# A nanobody against the acidic surface of a PIN domain

This site on a PIN domain-containing protein from the TACK group of archaea poses a mixed chemical problem. A cluster of carboxylates, costly to strip of water, lies beside a hydrophobic helix face and a polar loop, and a binder has to cover all of them at once. The structures and outcomes here are a prediction model's plausible guesses, and none has been measured.

Target: MPLIELDVLLAFINRSDRYHEVASRVIGAAISDESYHLSSVALIEMSLIYRSRSMELELEEDLRLLLSLFNGRTTQLTPLEAMRSVWIRRKYGLSFFDSLHAASAMSLDSTIVSFDEAYDGVEELRRIDPREW

Starting nanobody: QVQLQESGGGLVQAGSSLRLACAATGSISGFERQGWYRQAPGKQRGMVAIINDDGSTNYADSVKGRFTISRDNAKNTVYLQMNSLKPEDTATYYCHAKVYTRSGSGIQTQYYWGQGTQVTVSS

In silico complex, binder last:
């Protein structure tokens, strides 16, 4: 299964996002197949973003929605992924969380669904642009 | 709405230095990363240097030790100091920013790109 990056999850959650309909098609496909899991790394990043903006009530609502849609299915962050993320960050210049997303995707099928062109530079990954879904 | 404007490109000889600047207009109050990408003819756009929100920096291997990224928060400007330029550094250089913004009841991820500035290094 591909990793669905936080930027797609955010576009899905926010009905006023210009990419909401595109993100909704991606999420709709993902939840129709019970093999898909919600990324725990993406949820951690989401939590930090919302907390930094005093949006904890909104965070609780949005997390509850996502967990309900995926029936509580989440990925695990393993020690090997944490170690690999350090190497990815150094080699490719990804941010802290983007390197974790890349490492998580490499533990799946090495495909990431994201609007972020930064992943195009990672030799081990294939990025699917949601606008081309 | 944020706009990014590059400056400082030009034609120089190998071994020369250039300093690129990227001025941001509008509000950037929550950037995740800012930096520089480049694209040579017939090649994919690739990362050159980034500065993250925690102040950490990363560089492409081909530019390490020669290029330095820095940020002036008071001017909303990111700089790329390019020393010991080589013909293979010839490319269009793009300023880039990734920002989380609040829109309506949620958060949006915004990706901004400048229009590009040409750097040409003759041998």
């Amino acid at each position: 299964m591909p990793l669905i990056e936080l930027d797609v999850l955010l576009a899905f959650i926010n009905r006023s996002d210009r990419y909401h309909e595109v993100a909704s098609r991606v999420i709709g496909a993902a939840i129709s197949d019970e093999s898909y899991h919600l990324s725990s790394v993406a949820l951690i990043e989401m939590s930090l973003i919302y907390r930094s903006r005093s949006m904890e009530l909104e965070l609780e609502e949005d997390l509850r929605l996502l967990l309900s849609l995926f029936n509580g299915r989440t990925t695990q962050l393993t020690p090997l992924e944490a170690m690999r993320s350090v190497w990815i960050r150094r080699k490719y210049g990804l941010s802290f969380f983007d390197s974790l997303h890349a490492a998580s995707a490499m533990s799946l099928d090495s495909t990431i669904v994201s609007f972020d062109e930064a992943y195009d530079g990672v030799e081990e990954l294939r990025r699917i642009d949601p606008r081309e879904w | 709405q944020v706009q990014l404007q590059e400056s400082g490109g030009g034609l120089v000889q190998a071994g020369s230095s250039l300093r690129l600047a990227c001025a941001a207009t509008g509000s950037i109050s929550g950037f995740e990363r800012q930096g520089w990408y480049r694209q040579a003819p017939g090649k994919q756009r690739g990362m050159v240097a980034i500065i993250n929100d925690d102040g950490s920096t990363n560089y492409a291997d081909s530019v390490k030790g020669r290029f330095t990224i820095s940020r002036d928060n008071a001017k909303n400007t990111v700089y790329l100091q390019m020393n010991s330029l080589k013909p293979e550094d010839t490319a269009t250089y793009y300023c880039h920013a990734k920002v989380y913004t609040r829109s309506g009841s949620g958060i949006q991820t915004q990706y901004y790109w400048g229009q590009g500035t040409q750097v040409t290094v003759s041998s």

Numbering runs sequentially along each chain, not by an antibody scheme. At the start, binder Arg33 and Lys98 form salt bridges with target Asp98 and Asp116, while CDR3 lies across target Leu10, Ile49, Tyr50 and Met55. Each step swaps binder residues in the working design, the best so far, and is judged against it.

## The helix face and the acidic cluster

Step 1 combines Asn58→Phe, Tyr100→Phe, Thr109→Val and Tyr111→Met for a predicted gain, and all are carried forward. In CDR2, Phe58 extends a contact with target Gly93 to Lys91 and Tyr92. In CDR3, Phe100 gives up hydrogen bonds to target Glu45 and Arg53 but rests against Ile49 and Arg53, and Val109 reaches target Leu10 as well as Asp7. Met111 loses the tyrosine's bond to target Asp7 while staying on Phe115 and Asp116. Nonpolar contact may outweigh the lost bonds, though no single swap can take the credit.

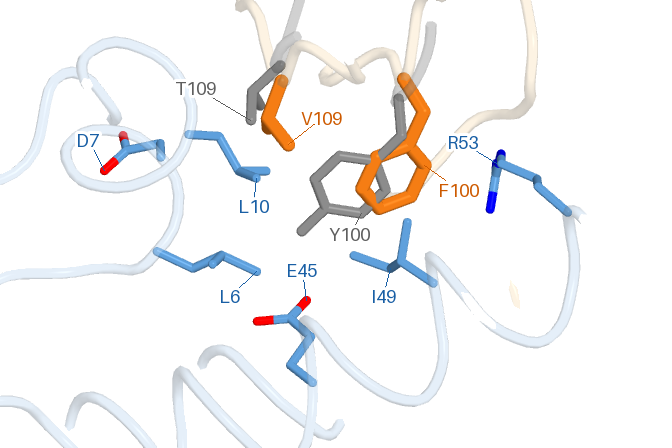
Tyr100→Phe and Thr109→Val, with old side chains gray, new ones orange, and target residues including Asp7, Leu10, Glu45 and Ile49 blue. Each close-up shows one of several predicted models, with close polar atoms joined by dashes; the text follows the consensus of the predictions, so the two can differ.

Step 2, Arg33→Pro in CDR1, ranks far worse. The salt bridges to target Asp98 and Asp116 disappear, and proline finds no lasting contact. Withdrawing a long polar side chain probably leaves those carboxylates poorly partnered, and proline may also strain the backbone.

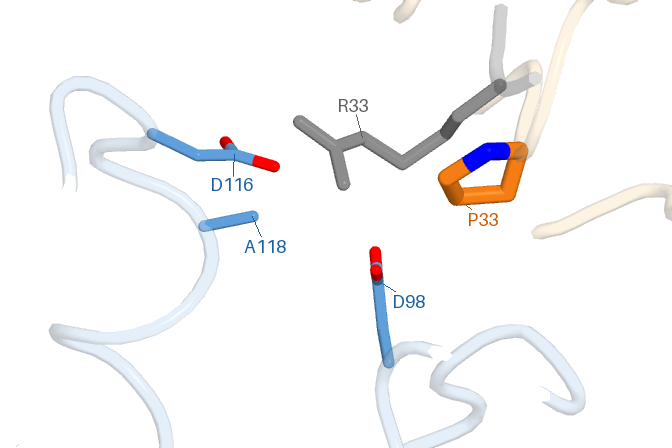
Arg33→Pro beside target Asp98, Asp116 and Ala118.

## The rims around target Gly93 and Arg53

In step 3, Phe58→His, Arg102→Met, Ser103→Arg and Gly106→Leu come out behind in the prediction. His58 keeps target Gly93 but lets go of Lys91 and Tyr92, and position 102 moves from target Met55 to Arg53. Arg103 has no stable partner, while Leu106 leans on target Asn14. The reduced packing at 58 is one plausible cost.

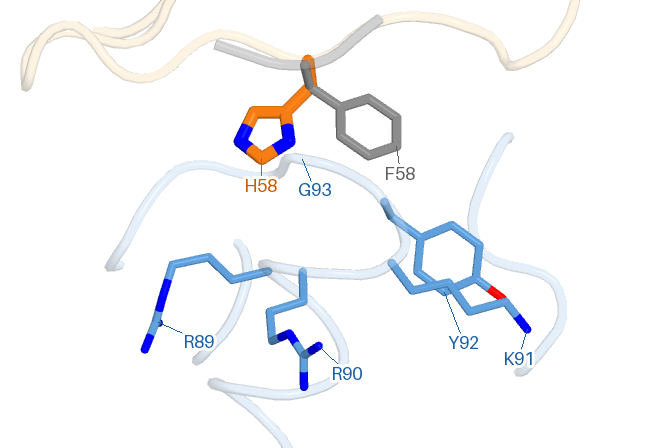
Phe58→His near target Lys91, Tyr92 and Gly93.

Step 4, Asn52→Gln, leaves the ranking essentially unchanged, so Asn52 stays. Either amide bonds to the backbone of target Gly93 and sits against Ser95, and the extra methylene seems to add nothing.

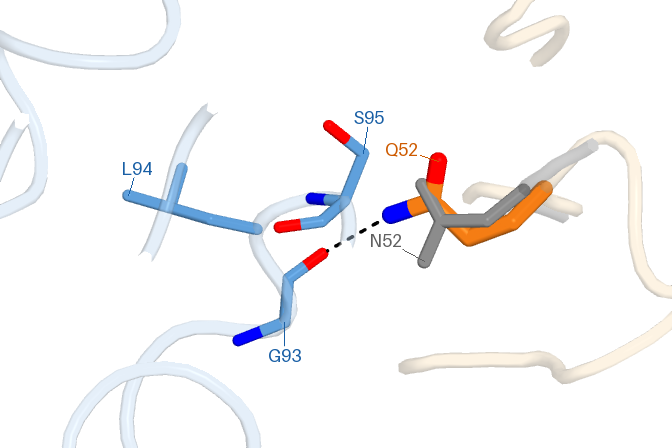
Asn52→Gln beside target Gly93, Leu94 and Ser95.

With Ser29→Ile and Arg102→Phe, step 5 ranks better and becomes the working design. Ile29 replaces hydrogen bonding to target Arg53 with packing, and Phe102 takes over the contact with target Met55. Binder Ser105 and Gly106 also gain hydrogen bonds to target Asn14. Methionine and the aliphatic stem of arginine both suit nonpolar neighbors, which may explain the pair's advantage.

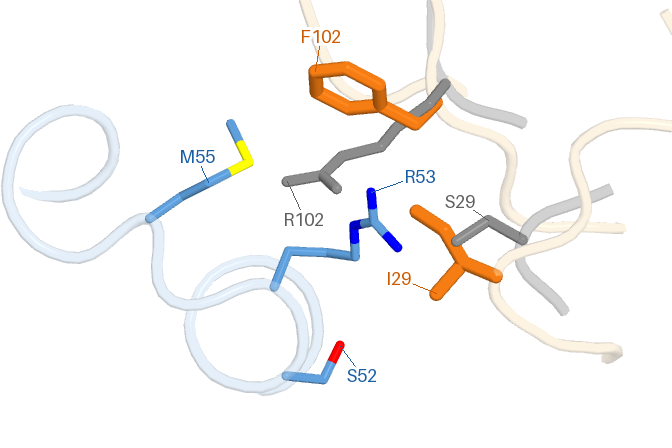
Arg102→Phe and Ser29→Ile with target Ser52, Arg53 and Met55.

## The charged center and its CDR3 flank

Step 6 brings Arg33→Leu, Phe100→Leu, Ser103→Arg and Met111→Ile, and a large predicted loss. Leu33 cannot bridge to the target aspartates, and Ile111 loses target Phe115. Leu100 still meets target Ile49 and Arg103 picks up target Asn14 and Ser16, but the nanobody shifts and sheds hydrogen bonds to target Gly93 and Ser95. Position 33 is a likely contributor, given step 2.

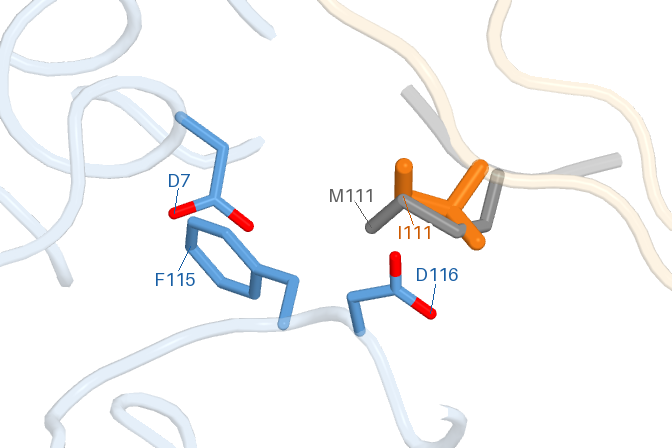
Met111→Ile near target Asp7, Phe115 and Asp116.

Glu32→Arg, Arg33→Ser, Asn52→Asp and Gln108→Ile put step 7 far behind in the prediction. Arg32 turns a like-charge encounter with target Glu45 into a salt bridge, and Asp52 trades its bond to target Gly93 for a bridge to Arg89. However, Ser33 abandons target Asp98 and Asp116, and Ile108 cannot hydrogen-bond to target Asp17. The new ion pairs apparently fail to repay those losses.

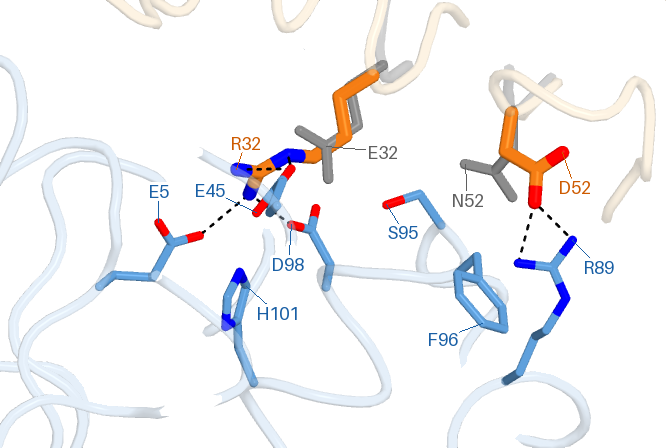
Glu32→Arg and Asn52→Asp among target Glu45, Arg89, Ser95 and Asp98.

Step 8 tries Ile29→Val, Phe100→Met, Ser103→Asp and Ile107→Leu, ranks about level and is not kept. Val29 still touches target Arg53, Met100 still touches target Ile49, and Leu107 covers the same helix patch plus target Arg53. Asp103 bonds to target Asn14 and Ser16 as binder Ser105 releases Asn14. The helix face seems tolerant of similar hydrophobic shapes.

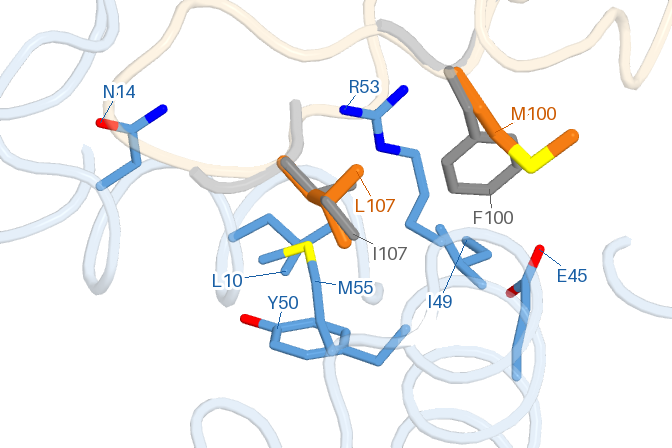
Ile107→Leu and Phe100→Met with target Ile49, Tyr50, Arg53 and Met55.

Step 9, Ile29→Arg with Gly106→Leu, ranks much worse. Arg29 leaves target Arg53, perhaps repelled by its charge. Leu106 presses against target Asn14 where glycine made a backbone hydrogen bond, and the neighboring bond from binder Ser105 goes too. Either swap could be responsible.

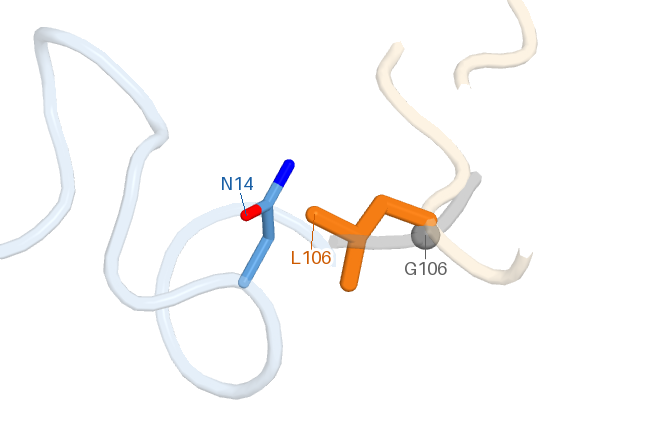
Gly106→Leu next to target Asn14.

Arg33→Tyr and Phe100→Trp make step 10 roughly a tie, so the working design stands. Tyr33 gives up the salt bridges but hydrogen-bonds to target Asp116 and packs against it and Ala118. Trp100 spreads from target Ile49 onto Leu6, Leu10 and Glu45. Tyrosine may be a fair substitute, or tryptophan may be paying for it. Either way, a design can hold its rank without a charge at 33.

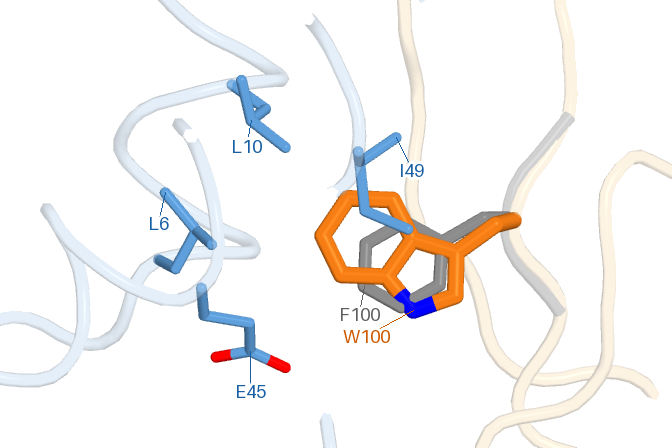
Phe100→Trp among target Leu6, Leu10, Glu45 and Ile49.

Step 11 makes Phe100→Tyr, Phe102→Leu, Ser103→Arg and Ile107→Thr, with no clear predicted change, and is set aside. Tyr100 regains the hydrogen bond to target Glu45, and Arg103 bonds to target Asn14 and Ser16. Leu102 leaves target Met55, and Thr107 only grazes the patch that isoleucine covered. The polar gains may balance the thinner packing.

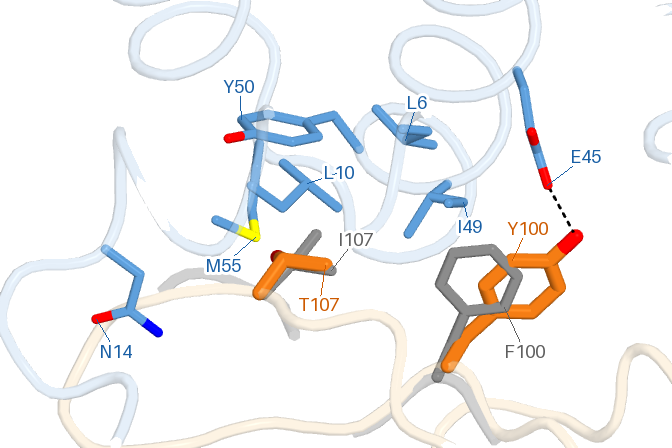
Ile107→Thr and Phe100→Tyr with target Glu45, Ile49, Tyr50 and Met55.

In step 12, Gly106→Glu and Ile107→Phe produce a large predicted loss. Glu106 exchanges the backbone bond to target Asn14 for a bond to Ser16, while Phe107 keeps the helix patch and bonds to target Asn14 through its own backbone. Binder Ile29 loses target Arg53, and binder Ser105 loses Asn14. These contacts hardly explain so large a drop, though the loop may need glycine's flexibility.

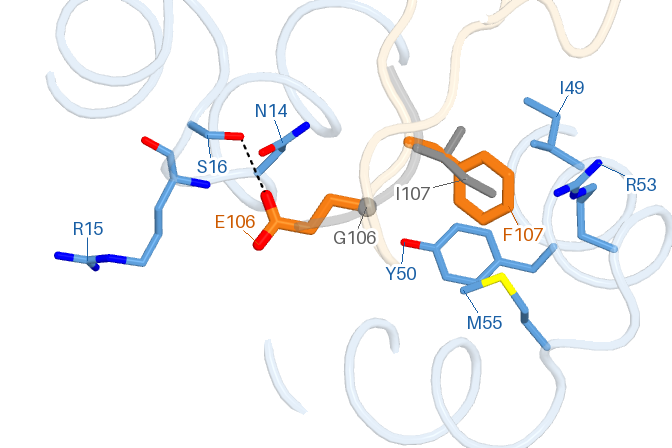
Ile107→Phe and Gly106→Glu near target Asn14, Ser16, Ile49, Tyr50 and Arg53.

Step 13, Arg33→Lys alone, ranks worse. Lysine bridges the same target Asp98 and Asp116, so charge is not the whole story. Arginine's broad, flat guanidinium group may fit this spot better than a compact ammonium group.

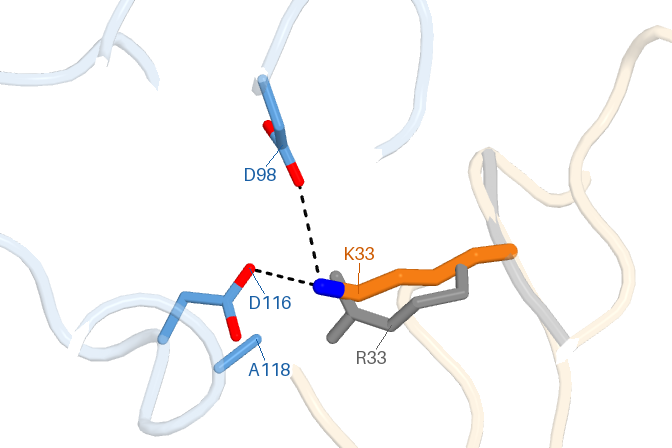
Arg33→Lys beside target Asp98, Asp116 and Ala118.

## The target's Asn14 loop and the neighboring acids

Ser103→Arg on its own, in step 14, makes little difference to the ranking and is not retained. Where serine only brushed target Asn14, Arg103 bonds to it through its backbone and lies against Ser16. Target Asn14 also gains binder Ile107 as a partner and loses Ser105, which looks like a rearrangement without net benefit.

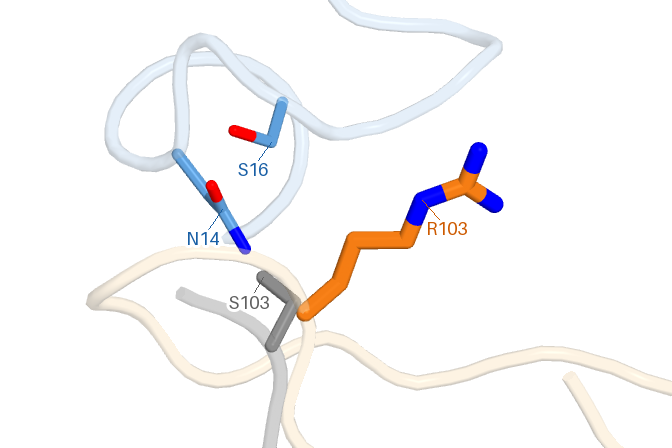
Ser103→Arg with target Asn14 and Ser16.

Step 15 joins Arg33→Ser, Phe58→Leu, Gly106→Glu and Ile107→Val, and comes out far behind in the prediction. Ser33 falls short of the target aspartates, Leu58 loses target Lys91, and Val107 loses target Tyr50. Glu106 again bonds to target Ser16. The cost cannot be apportioned, but the swaps at 33 and 106 both recur from earlier large losses.

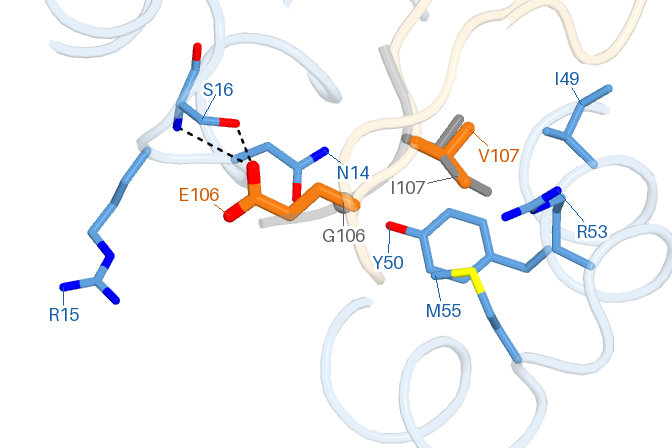
Ile107→Val and Gly106→Glu near target Asn14, Ser16, Ile49, Tyr50 and Met55.

Glu32→Lys, Lys98→Arg, Phe100→Tyr and Met111→Gln give step 16 a predicted loss. Lys32 bridges target Glu5, Glu45 and Asp98, while binder Arg98 gives up target Glu5 and Asp98, keeps Asp116 and adds Asp7. Tyr100 bonds to target Glu45, but Gln111 loses methionine's packing against target Phe115 and Asp116. That lost packing, or the cost of burying crowded positive charges, may outweigh the added bridges.

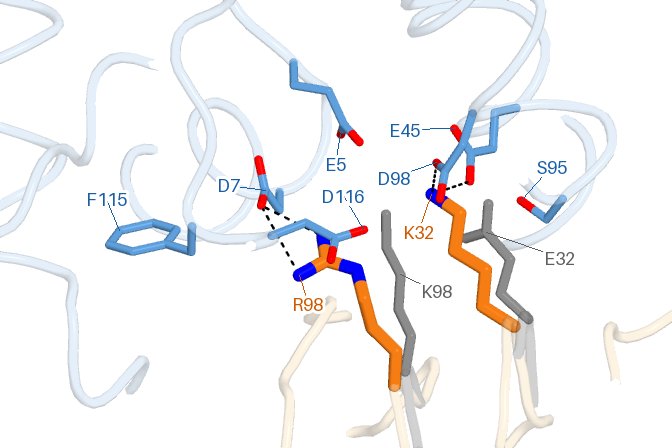
Glu32→Lys and Lys98→Arg among target Glu5, Asp7, Glu45, Asp98 and Asp116.

Step 17, Ile107→Asp with Gln110→Met, ranks far worse. Asp107 withdraws from target Ile49, Tyr50 and Met55, and Met110 loses glutamine's contacts with target Asp17 and Arg18. The nanobody repositions, and its Phe100 leaves target Ile49. Since Thr107 was tolerated with little packing, the trouble may be a charge facing the hydrophobic patch, the loss at 110, or both.

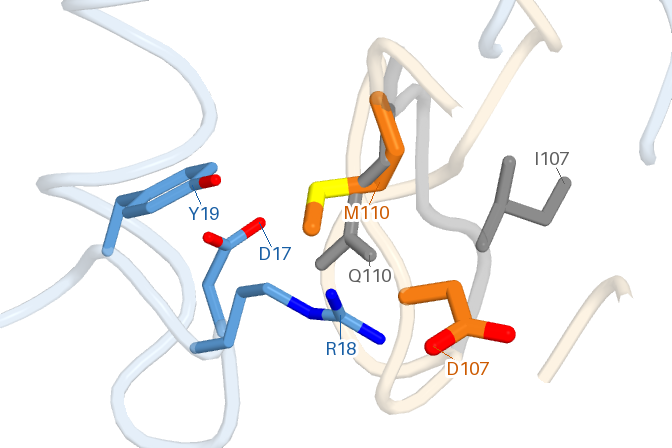
Ile107→Asp and Gln110→Met near target Asp17, Arg18 and Tyr19, with the old binder laid onto the new pose.

In step 18, Gln108→Ser comes out ahead in the prediction and is kept. Glutamine bonded to and lay against target Asp17, whereas serine hydrogen-bonds to both Asp17 and Asn14. Binder Ser103 settles onto target Ser16, and the Ile107 backbone bonds to target Asn14. The shorter side chain probably seats CDR3 more snugly on this loop, even though binder Phe102, Ser105 and Val109 lose target Met55, Asn14 and Leu10, respectively.

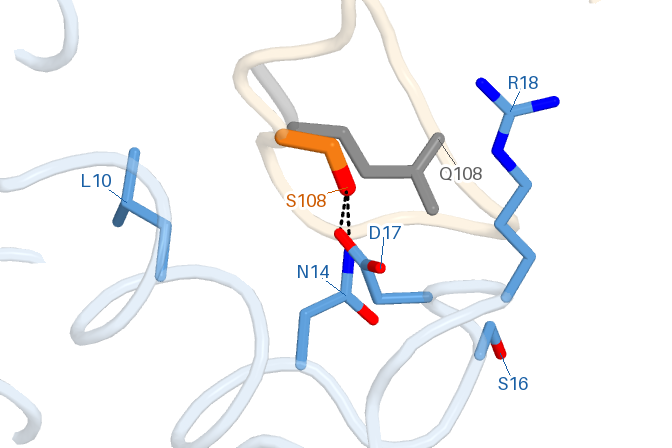
Gln108→Ser with target Asn14, Ser16, Asp17 and Arg18.

## The whole interface

The best design carries the swaps from steps 1, 5 and 18. It ranks far better than the start, and its interface is predicted with confidence.

Final nanobody: QVQLQESGGGLVQAGSSLRLACAATGSIIGFERQGWYRQAPGKQRGMVAIINDDGSTFYADSVKGRFTISRDNAKNTVYLQMNSLKPEDTATYYCHAKVFTFSGSGISVQMYWGQGTQVTVSS

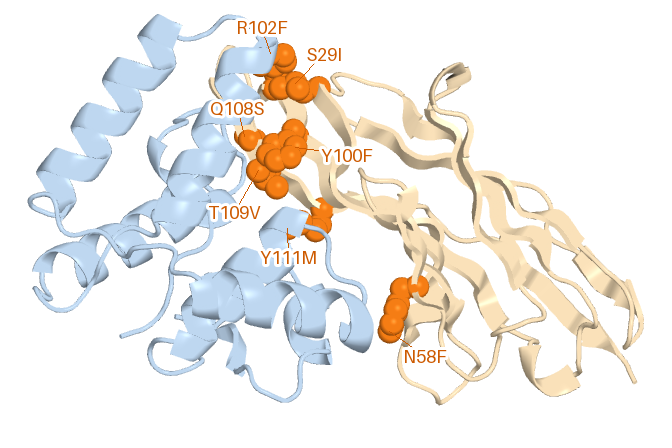
The final complex, with the target pale blue, the binder pale orange, and side chains that differ from the start as orange spheres.

At the acidic center, the predictions favor binder Arg33 alongside Lys98, facing target Asp98 and Asp116. Lysine at 33 ranks lower, tyrosine holds level when accompanied by Trp100, and every design with proline, leucine or serine there falls far behind. Around the center they favor nonpolar side chains, although these were tested only in groups: Ile29, Phe100, Phe102 and Ile107 around target Ile49 and Arg53, Phe58 on target Lys91 and Tyr92, Val109 on target Asp7, and Met111 on target Phe115.

At the target's Asn14 loop, the preference is for a small hydrogen-bonding Ser108, and probably for Gly106, whose replacements appear only in combinations that rank worse. The combined swaps also caution against arginine at 29 and aspartate at 107. Extra salt bridges are no guarantee of a predicted gain, even on so acidic a surface, when existing contacts are given up along the way.